The surface at issue on ThiS, a small sulfur-carrier protein of thiamine biosynthesis, comprised a strand and the end of a nearby helix. This ThiS came from an unclassified member of candidate division NC10, and the binder was a nanobody.

Target sequence: MSPVTLDKKSAITLKVVTMGKGVTNFVWEEPLSLGSLLQELGVNGKMDVRVNGATVEKTRRLADGDQVLIVPKIRGGCA

Starting nanobody: DVQLVESGGGVVQPGGSLRLSCVASGYTDSIYSMGWYRQAPGKEREKVAHISSDGSTDYADSAKGRFTISRDESKNTVYLQMNSLRPEDTAAYYCRALLGVVARTYWGQGTLVTVSS

Here is the predicted structure of the unmutated complex.
Amino acid sequence: MSPVTLDKKSAITLKVVTMGKGVTNFVWEEPLSLGSLLQELGVNGKMDVRVNGATVEKTRRLADGDQVLIVPKIRGGCA
Amino acid sequence: DVQLVESGGGVVQPGGSLRLSCVASGYTDSIYSMGWYRQAPGKEREKVAHISSDGSTDYADSAKGRFTISRDESKNTVYLQMNSLRPEDTAAYYCRALLGVVARTYWGQGTLVTVSS
């Protein structure tokens, strides 16, 4: 049955790829949803956001090793 | 290399005001967010206020209307203006920042706020 070693509540590591900023590894010490991450980073609704290659809901809990891609839907930042 | 240096804690009467400051030092051009947490004796640490890099703010219900988080745009400094202080606001207040080339959460050493007559 499931290998539940969830005693490591201390941190998760995320790879966040943001157009124009490159790749940033984030280390997070508490439960984190996608929406909360986007709020931390100041990402608005004009951005296309994917987790591990897929569009997911902002309530998605992020896990250790997740990869988050953030790119503008409208290039040029002028919008 | 990164340090958070807090100041402004102290003793204040109920109804009074206090302003906390937190300066991130070192090479910190990748500051993603900053915020304030507090921990009263025997209680869990709780978020008080948060400010993201785009200036968006978030407050705990206990702080709304009384506390204001702000940031100096020319410096890596965050402030917490605490008004209408109550005895239940007594706690150690900790600055938190998400920053760095590898973005990590960093904590200050804490500053004590005591609200008492």
């Amino acid at each position: 049955m499931s290998p539940v070693t969830l005693d490591k509540k201390s941190a998760i590591t995320l790879k966040v790829v943001t157009m124009g900023k490159g790749v940033t590894n984030f280390v997070w010490e508490e439960p984190l949803s996608l929406g909360s991450l986007l709020q931390e980073l100041g990402v608005n609704g004009k951005m296309d956001v994917r987790v591990n290659g897929a569009t997911v809901e902002k309530t998605r809990r992020l896990a250790d090793g997740d990869q988050v891609l953030i790119v503008p839907k409208i290039r040029g930042g002028c919008a | 290399d990164v340090q958070l240096v807090e100041s402004g804690g102290g003793v204040v009467q109920p109804g009074g005001s206090l302003r906390l400051s937190c300066v991130a030092s070192g090479y910190t051009d990748s500051i993603y967010s900053m915020g304030w947490y507090r921990q009263a004796p025997g209680k869990e640490r709780e978020k008080v206020a948060h400010i993201s890099s785009d200036g968006s703010t978030d407050y705990a219900d206990s702080a709304k209307g009384r506390f204001t988080i702000s940031r100096d745009e020319s410096k890596n400094t965050v402030y917490l203006q605490m008004n209408s202080l109550r005895p239940e606001d007594t706690a150690a207040y900790y600055c938190r920042a998400l920053l760095g080339v590898v973005a990590r959460t960093y904590w200050g050493q804490g500053t004590l706020v005591t609200v008492s007559s």

Numbering runs sequentially along each chain, without an antibody scheme. The target's strand included Thr24 through Glu30, and the helix ended with Gln39, Glu40 and Leu41, followed by Gly42 in a loop. All structures and binding effects here were model predictions, and experiments might show otherwise. Every mutation was made in the binder, on the best design so far.

## Mutant 1: positions 52 and 98

Aspartate went in place of Ser52 in CDR2, and isoleucine in place of Leu98 in CDR3. The starting design had no reliable placement on the target, so neither old residue had assignable contacts. The pair weakened predicted affinity and was dropped. Placement remained uncertain, leaving no structural explanation.

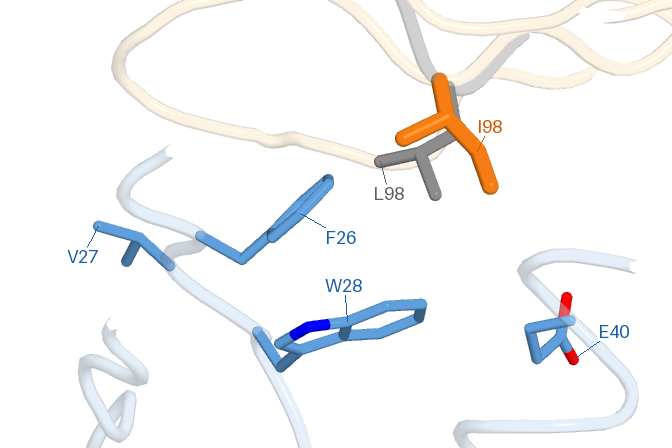
Isoleucine in place of Leu98, with target Phe26, Val27, Trp28 and Glu40; close-ups show old side chains in gray, new ones in orange and target residues in blue. The close-ups each come from a single predicted structure, whose polar contacts are dashed; the description keeps to bonds found in a majority of the models.

## Mutant 2: positions 53 and 96

Threonine went in place of Ser53 in CDR2, and leucine in place of Arg96 in CDR3, again with no known contacts. With both present, the modelled binder appeared to underperform the starting design, which was retained. It too lacked a trustworthy pose.

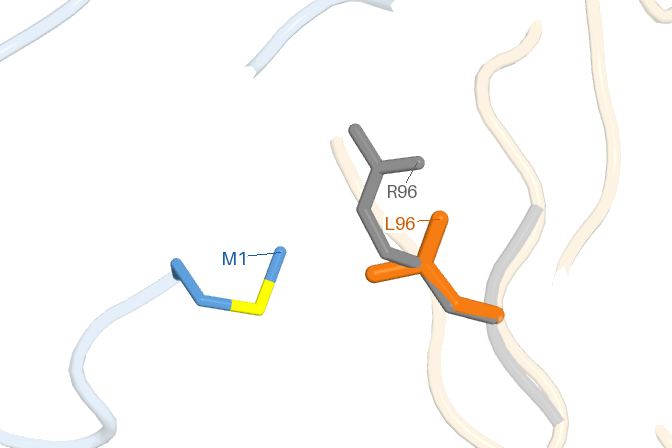
Leucine in place of Arg96, with target Met1 and the old binder laid onto the new pose.

## Mutant 3: position 105

Histidine went in place of Thr105, a CDR3 residue with no established partner. This mutant was predicted to gain a great deal of affinity and became the best design so far. A definite pose emerged, with His105 against target Trp28 and hydrogen-bonded to Glu40. A ring that can both pack and donate a hydrogen bond probably suited these aromatic and acidic neighbours.

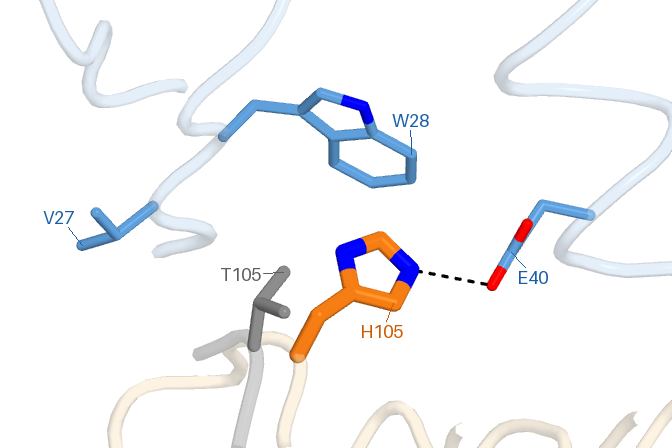
Histidine in place of Thr105, with target Val27, Trp28 and Glu40.

## Mutant 4: position 103

Histidine went in place of Ala103 in CDR3, which lay against target Phe26 and formed backbone hydrogen bonds with Asn25 and Val27. Computed affinity decreased sharply, so alanine stayed. The pose became unreliable, perhaps because a bulky ring could not fit where the two backbones paired.

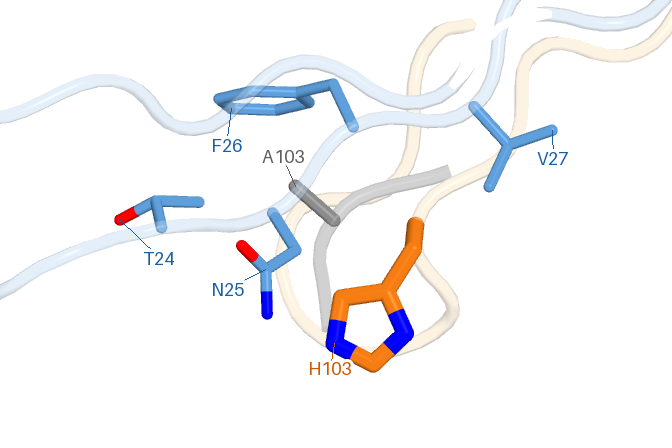
Histidine in place of Ala103, with target Thr24, Asn25, Phe26 and Val27.

## Mutant 5: position 52

Histidine went in place of Ser52, which hydrogen-bonded to the backbone of target Glu40. This binder was a weaker predicted hit and was set aside. His52 rested against Gln39, while the binder lost its Asp58–Gln39 and His105–Glu40 hydrogen bonds and its Arg104–Glu29 salt bridge. The larger side chain may have shifted the whole binder.

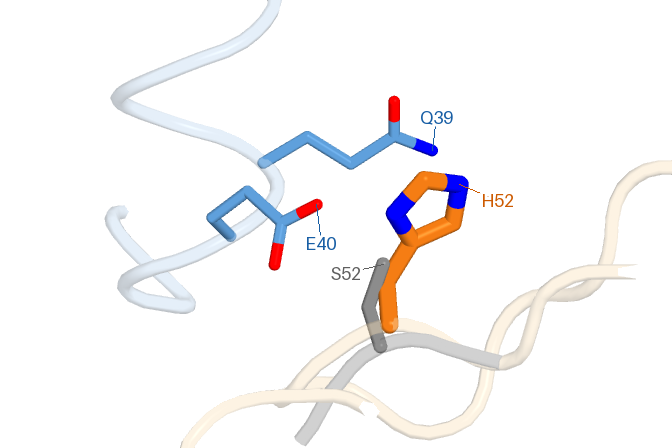
Histidine in place of Ser52, with target Gln39 and Glu40 and the old binder laid onto the new pose.

## Mutant 6: position 58

Asparagine went in place of Asp58 in CDR2, which hydrogen-bonded to target Gln39. The model suggested enhanced recognition of the target, and the mutation was kept. Asn58 lay against Gln39 without that bond, and binder Arg96 gained a salt bridge with Glu40. Shedding negative charge near an acidic surface may have helped in this background.

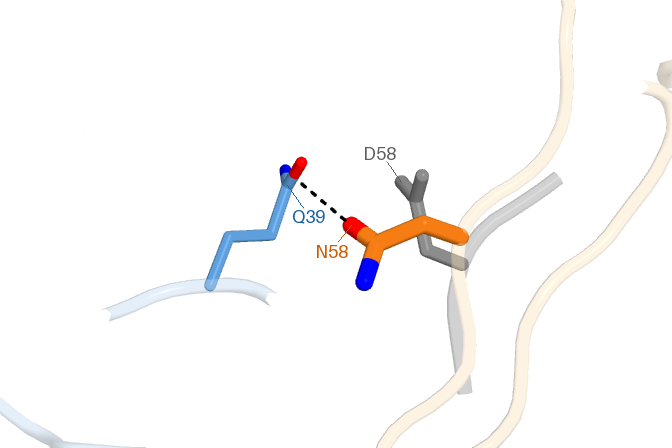
Asparagine in place of Asp58, with target Gln39.

## Mutant 7: positions 101 and 103

In CDR3, serine went in place of Val101, which grazed target Thr24 and Asn25, and glycine in place of Ala103, which met the strand's backbone and Phe26. The pair greatly weakened predicted affinity and was discarded. Ser101 had no lasting contact, Gly103 kept only the Val27 backbone pairing, and binder Ser52, Asn58 and Val102 lost contacts. Losing alanine's methyl may have loosened the loop, though neither mutation was isolated.

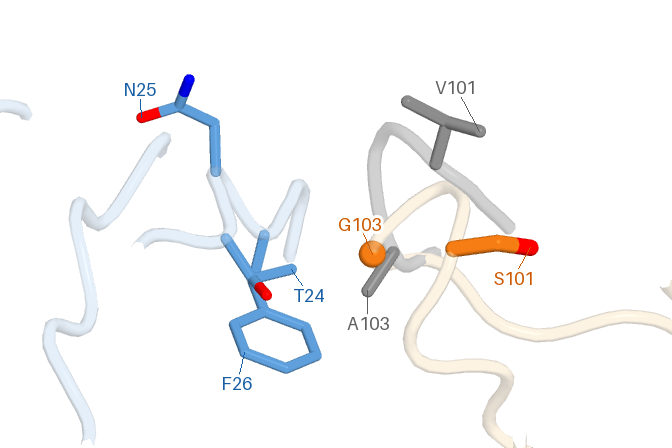
Serine in place of Val101 and glycine in place of Ala103, with target Thr24, Asn25 and Phe26.

## Mutant 8: position 101

Tyrosine went in place of Val101, still only brushing target Thr24 and Asn25. With it, the modelled binder appeared to match the best design so far, and valine stayed. Tyrosine touched the same residues just as lightly, suggesting a position with room to spare.

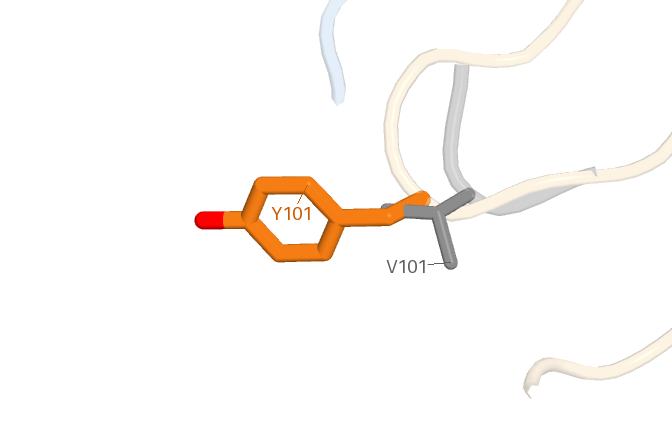
Tyrosine in place of Val101, with no target residue close enough to draw.

## Mutant 9: position 98

Glutamate went in place of Leu98, which nestled against target Phe26, Trp28 and Glu40. This mutant was expected to lose much affinity and was not kept. No dependable pose remained. Burying a negative charge beside aromatic rings and another carboxylate was probably costly.

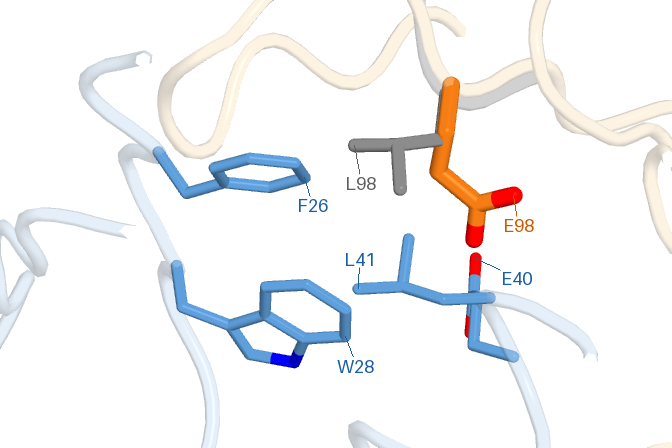
Glutamate in place of Leu98, laid onto the earlier pose, with target Phe26, Trp28, Glu40 and Leu41.

## Mutant 10: position 102

Asparagine went in place of Val102 in CDR3, which leaned on target Asn25. Predicted affinity decreased, so valine remained. Asn102 only skimmed Asn25. Valine's branched shape favors an extended backbone and may have better supported the strand pairing next door.

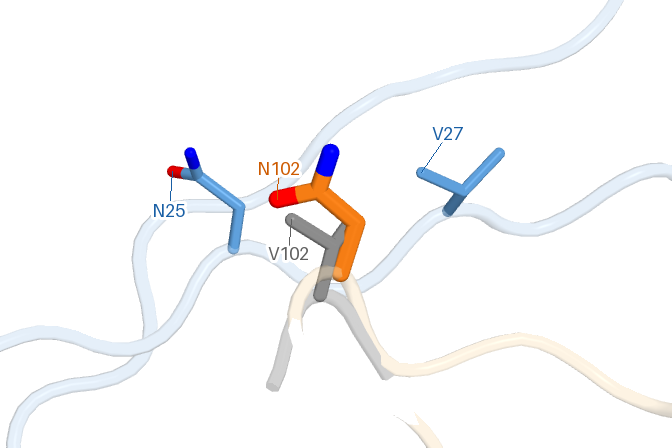
Asparagine in place of Val102, with target Asn25 and Val27.

## Mutant 11: positions 50 and 52

In CDR2, glutamine went in place of His50, which lay against target Glu40, and alanine in place of Ser52, now hydrogen-bonded to the Gln39 and Glu40 backbone. This binder was a stronger predicted hit, and both mutations were carried forward. Gln50 kept the packing and added a hydrogen bond to Glu40, while Ala52 lightly touched Gln39 through Gly42. The new bond may have offset serine's lost ones, but the credit could not be divided.

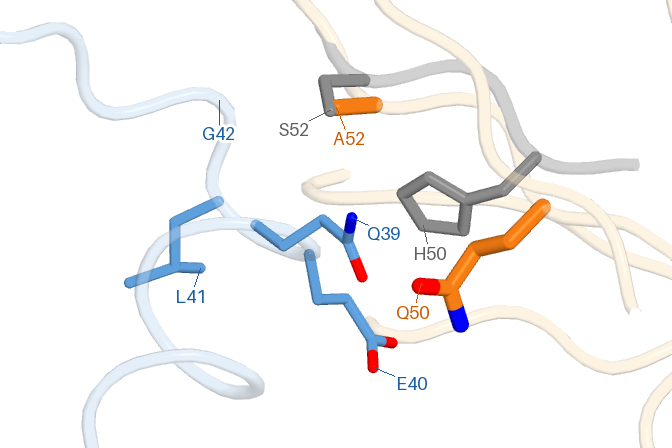
Glutamine in place of His50 and alanine in place of Ser52, with target Gln39, Glu40, Leu41 and Gly42.

## Mutant 12: position 98

Isoleucine went in place of Leu98, this time alone, at its seat among target Phe26, Trp28 and Glu40. The model suggested severely hindered recognition, and leucine stayed. The pose again became uncertain. Isoleucine is similarly hydrophobic but branches nearer the backbone, so shape apparently mattered here too.

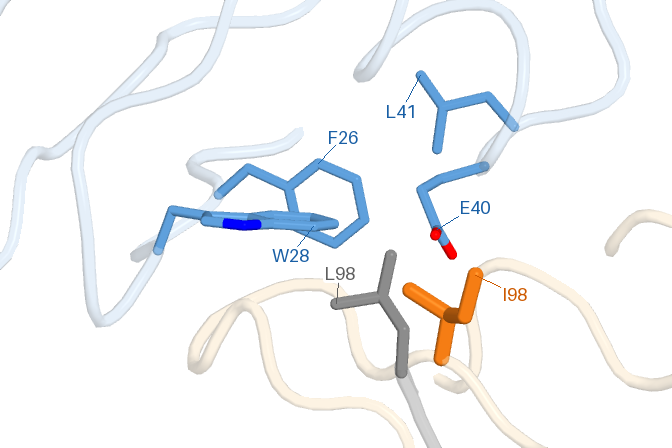
Isoleucine in place of Leu98, with target Phe26, Trp28, Glu40 and Leu41.

## Mutant 13: position 54

Threonine went in place of Asp54 in CDR2, which just reached target Gly42. The mutation improved predicted affinity and was adopted. Thr54 brushed Leu41 and Gly42, and binder Ala52 now packed against Leu41. A neutral side chain may have let the loop settle nearer this hydrophobic residue.

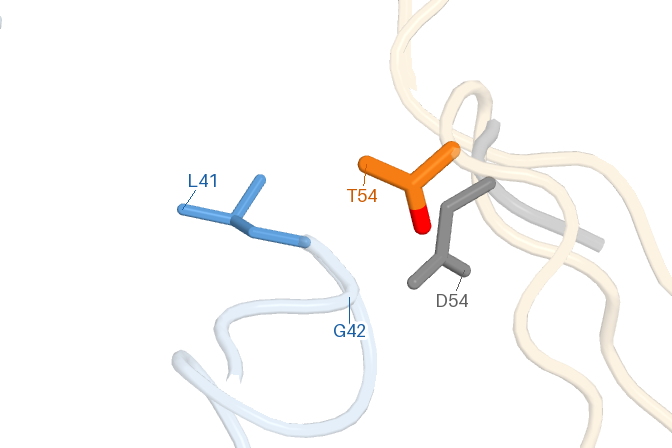
Threonine in place of Asp54, with target Leu41 and Gly42.

## Mutant 14: position 105

Isoleucine went in place of His105, the partner of target Trp28 and Glu40. With it, the modelled binder fell far short of the best design so far, so histidine remained. Ile105 still met Trp28 but could not hydrogen-bond to Glu40. Binder Gln50 switched from Glu40 to the Gln39 backbone, and the Ala52–Leu41 and Arg96–Glu30 contacts disappeared. Packing alone seemed insufficient.

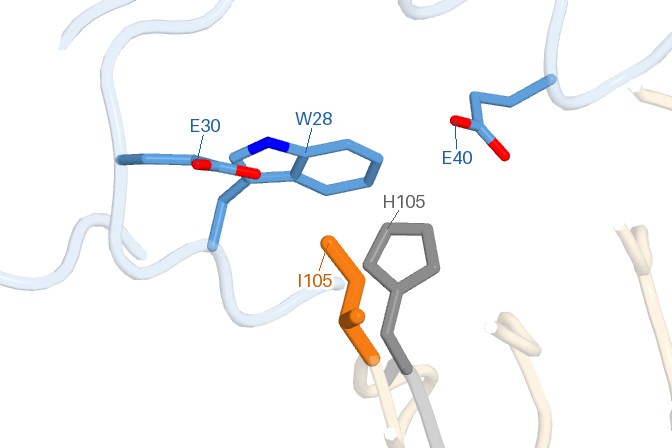
Isoleucine in place of His105, with target Trp28, Glu30 and Glu40.

## Mutant 15: position 32

Arginine went in place of Tyr32 in CDR1, which rested on target Phe26 and Leu41. This mutant was predicted to lose considerable affinity and was dropped. Arg32 contacted Thr24 and Phe26 but left Leu41. A flexible, charged chain probably covered this hydrophobic patch less well than a ring.

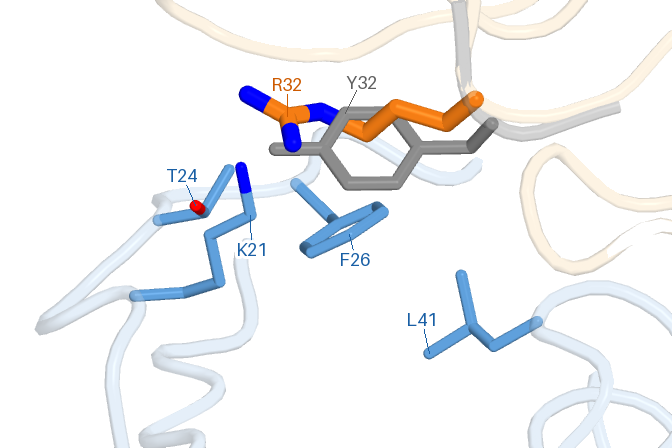
Arginine in place of Tyr32, with target Lys21, Thr24, Phe26 and Leu41.

## Mutant 16: positions 54 and 96

Proline went in place of Thr54, which skimmed target Leu41 and Gly42, and lysine in place of Arg96, which formed salt bridges with Glu30 and Glu40. Computed affinity decreased steeply, and neither was kept. Both new residues lacked stable contacts, and binder Gln50 lost its bond to Glu40. Lysine may have lacked arginine's reach, or proline may have distorted CDR2.

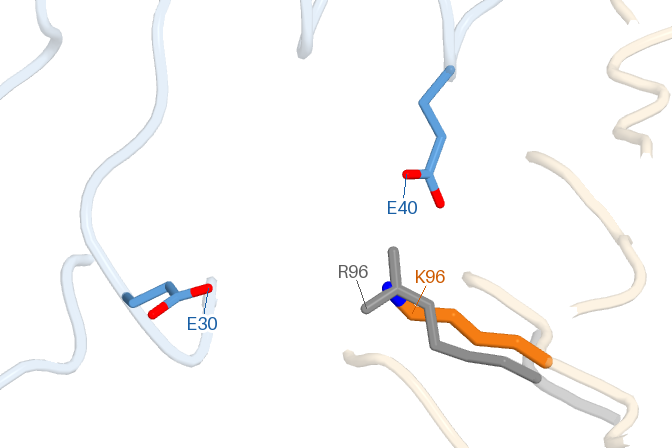
Lysine in place of Arg96, with target Glu30 and Glu40.

## Mutant 17: position 58

Aspartate returned in place of Asn58, which lay against target Gln39. This binder was a comparable predicted hit, and asparagine stayed. Asp58 also lay against Gln39, though the binder's Lys47–Gln39, Gln50–Glu40 and Ala52–Leu41 contacts vanished. The contacts did not explain the tie; asparagine's earlier advantage apparently depended on background.

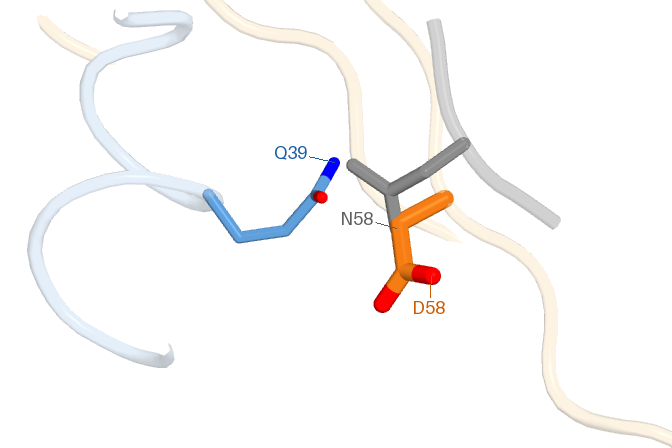
Aspartate in place of Asn58, with target Gln39.

## Mutant 18: position 33

Alanine went in place of Ser33 in CDR1, which both touched and hydrogen-bonded to target Glu40. The model suggested hindered recognition, so serine was retained. Ala33 kept the packing without the bond, pointing to the hydroxyl as the useful feature.

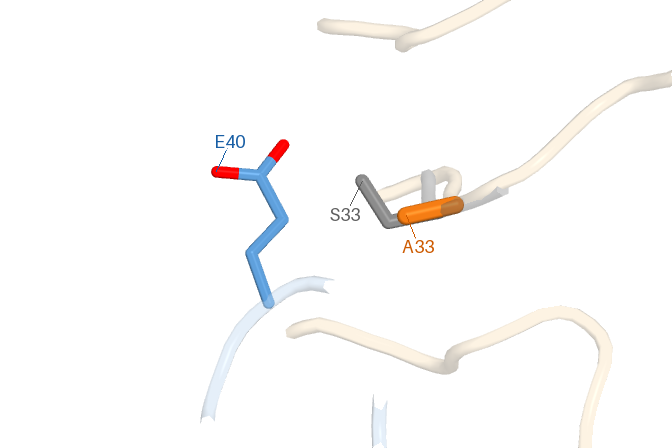
Alanine in place of Ser33, with target Glu40.

## Mutant 19: positions 32 and 105

Leucine went in place of Tyr32, which covered target Phe26 and Leu41, and tyrosine in place of His105, which engaged Trp28 and Glu40. Together they greatly weakened predicted affinity and were discarded. Leu32 reached only Phe26, while Tyr105 packed against and hydrogen-bonded to both Trp28 and Glu40. The binder gained Gln50–Gln39 and Ala103–Trp28 contacts but lost Ser33–Glu40 packing, Ala52–Leu41 and Arg96–Glu30. Either poorer hydrophobic coverage or a larger ring at 105 could have been responsible.

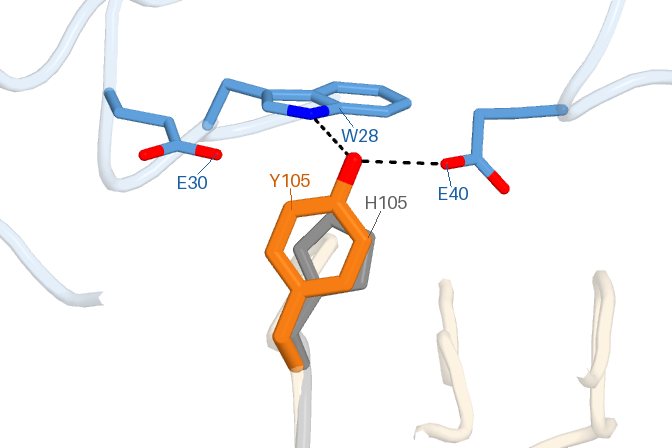
Tyrosine in place of His105, with target Trp28, Glu30 and Glu40 and the old binder laid onto the new pose.

## What the target wanted from a binder

The best design overall was mutant 13, carrying Gln50, Ala52, Thr54, Asn58 and His105. It had a confidently modelled interface and was predicted to bind far better than the start.

Final nanobody: DVQLVESGGGVVQPGGSLRLSCVASGYTDSIYSMGWYRQAPGKEREKVAQIASTGSTNYADSAKGRFTISRDESKNTVYLQMNSLRPEDTAAYYCRALLGVVARHYWGQGTLVTVSS

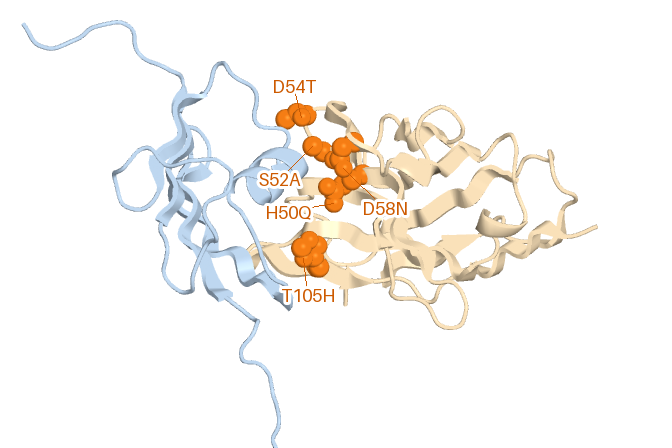
The whole final complex, with the target pale blue, the binder pale orange and side chains differing from the start as orange spheres.

The predictions favored surrounding target Glu40 with hydrogen-bond donors: binder Ser33, Gln50, His105 and Arg96, which also bridged to Glu30. They favored covering the target's hydrophobic patch, with binder Leu98 against Phe26 and Trp28, Tyr32 against Phe26 and Leu41, and the His105 ring against Trp28.

Along the target's strand, the predictions favored a small alanine at binder position 103 for backbone pairing, with valine at 102. Near the helix end, they favored a small residue at 52 and threonine over aspartate at 54. Positions 58 and 101 were more forgiving, with the preference at 58 depending on background.

The changes to avoid, by these predictions, were charge at 32 or 98, bulk at 52 or 103, loss of the donors at 33 or 105, and even the seemingly mild isoleucine in place of Leu98.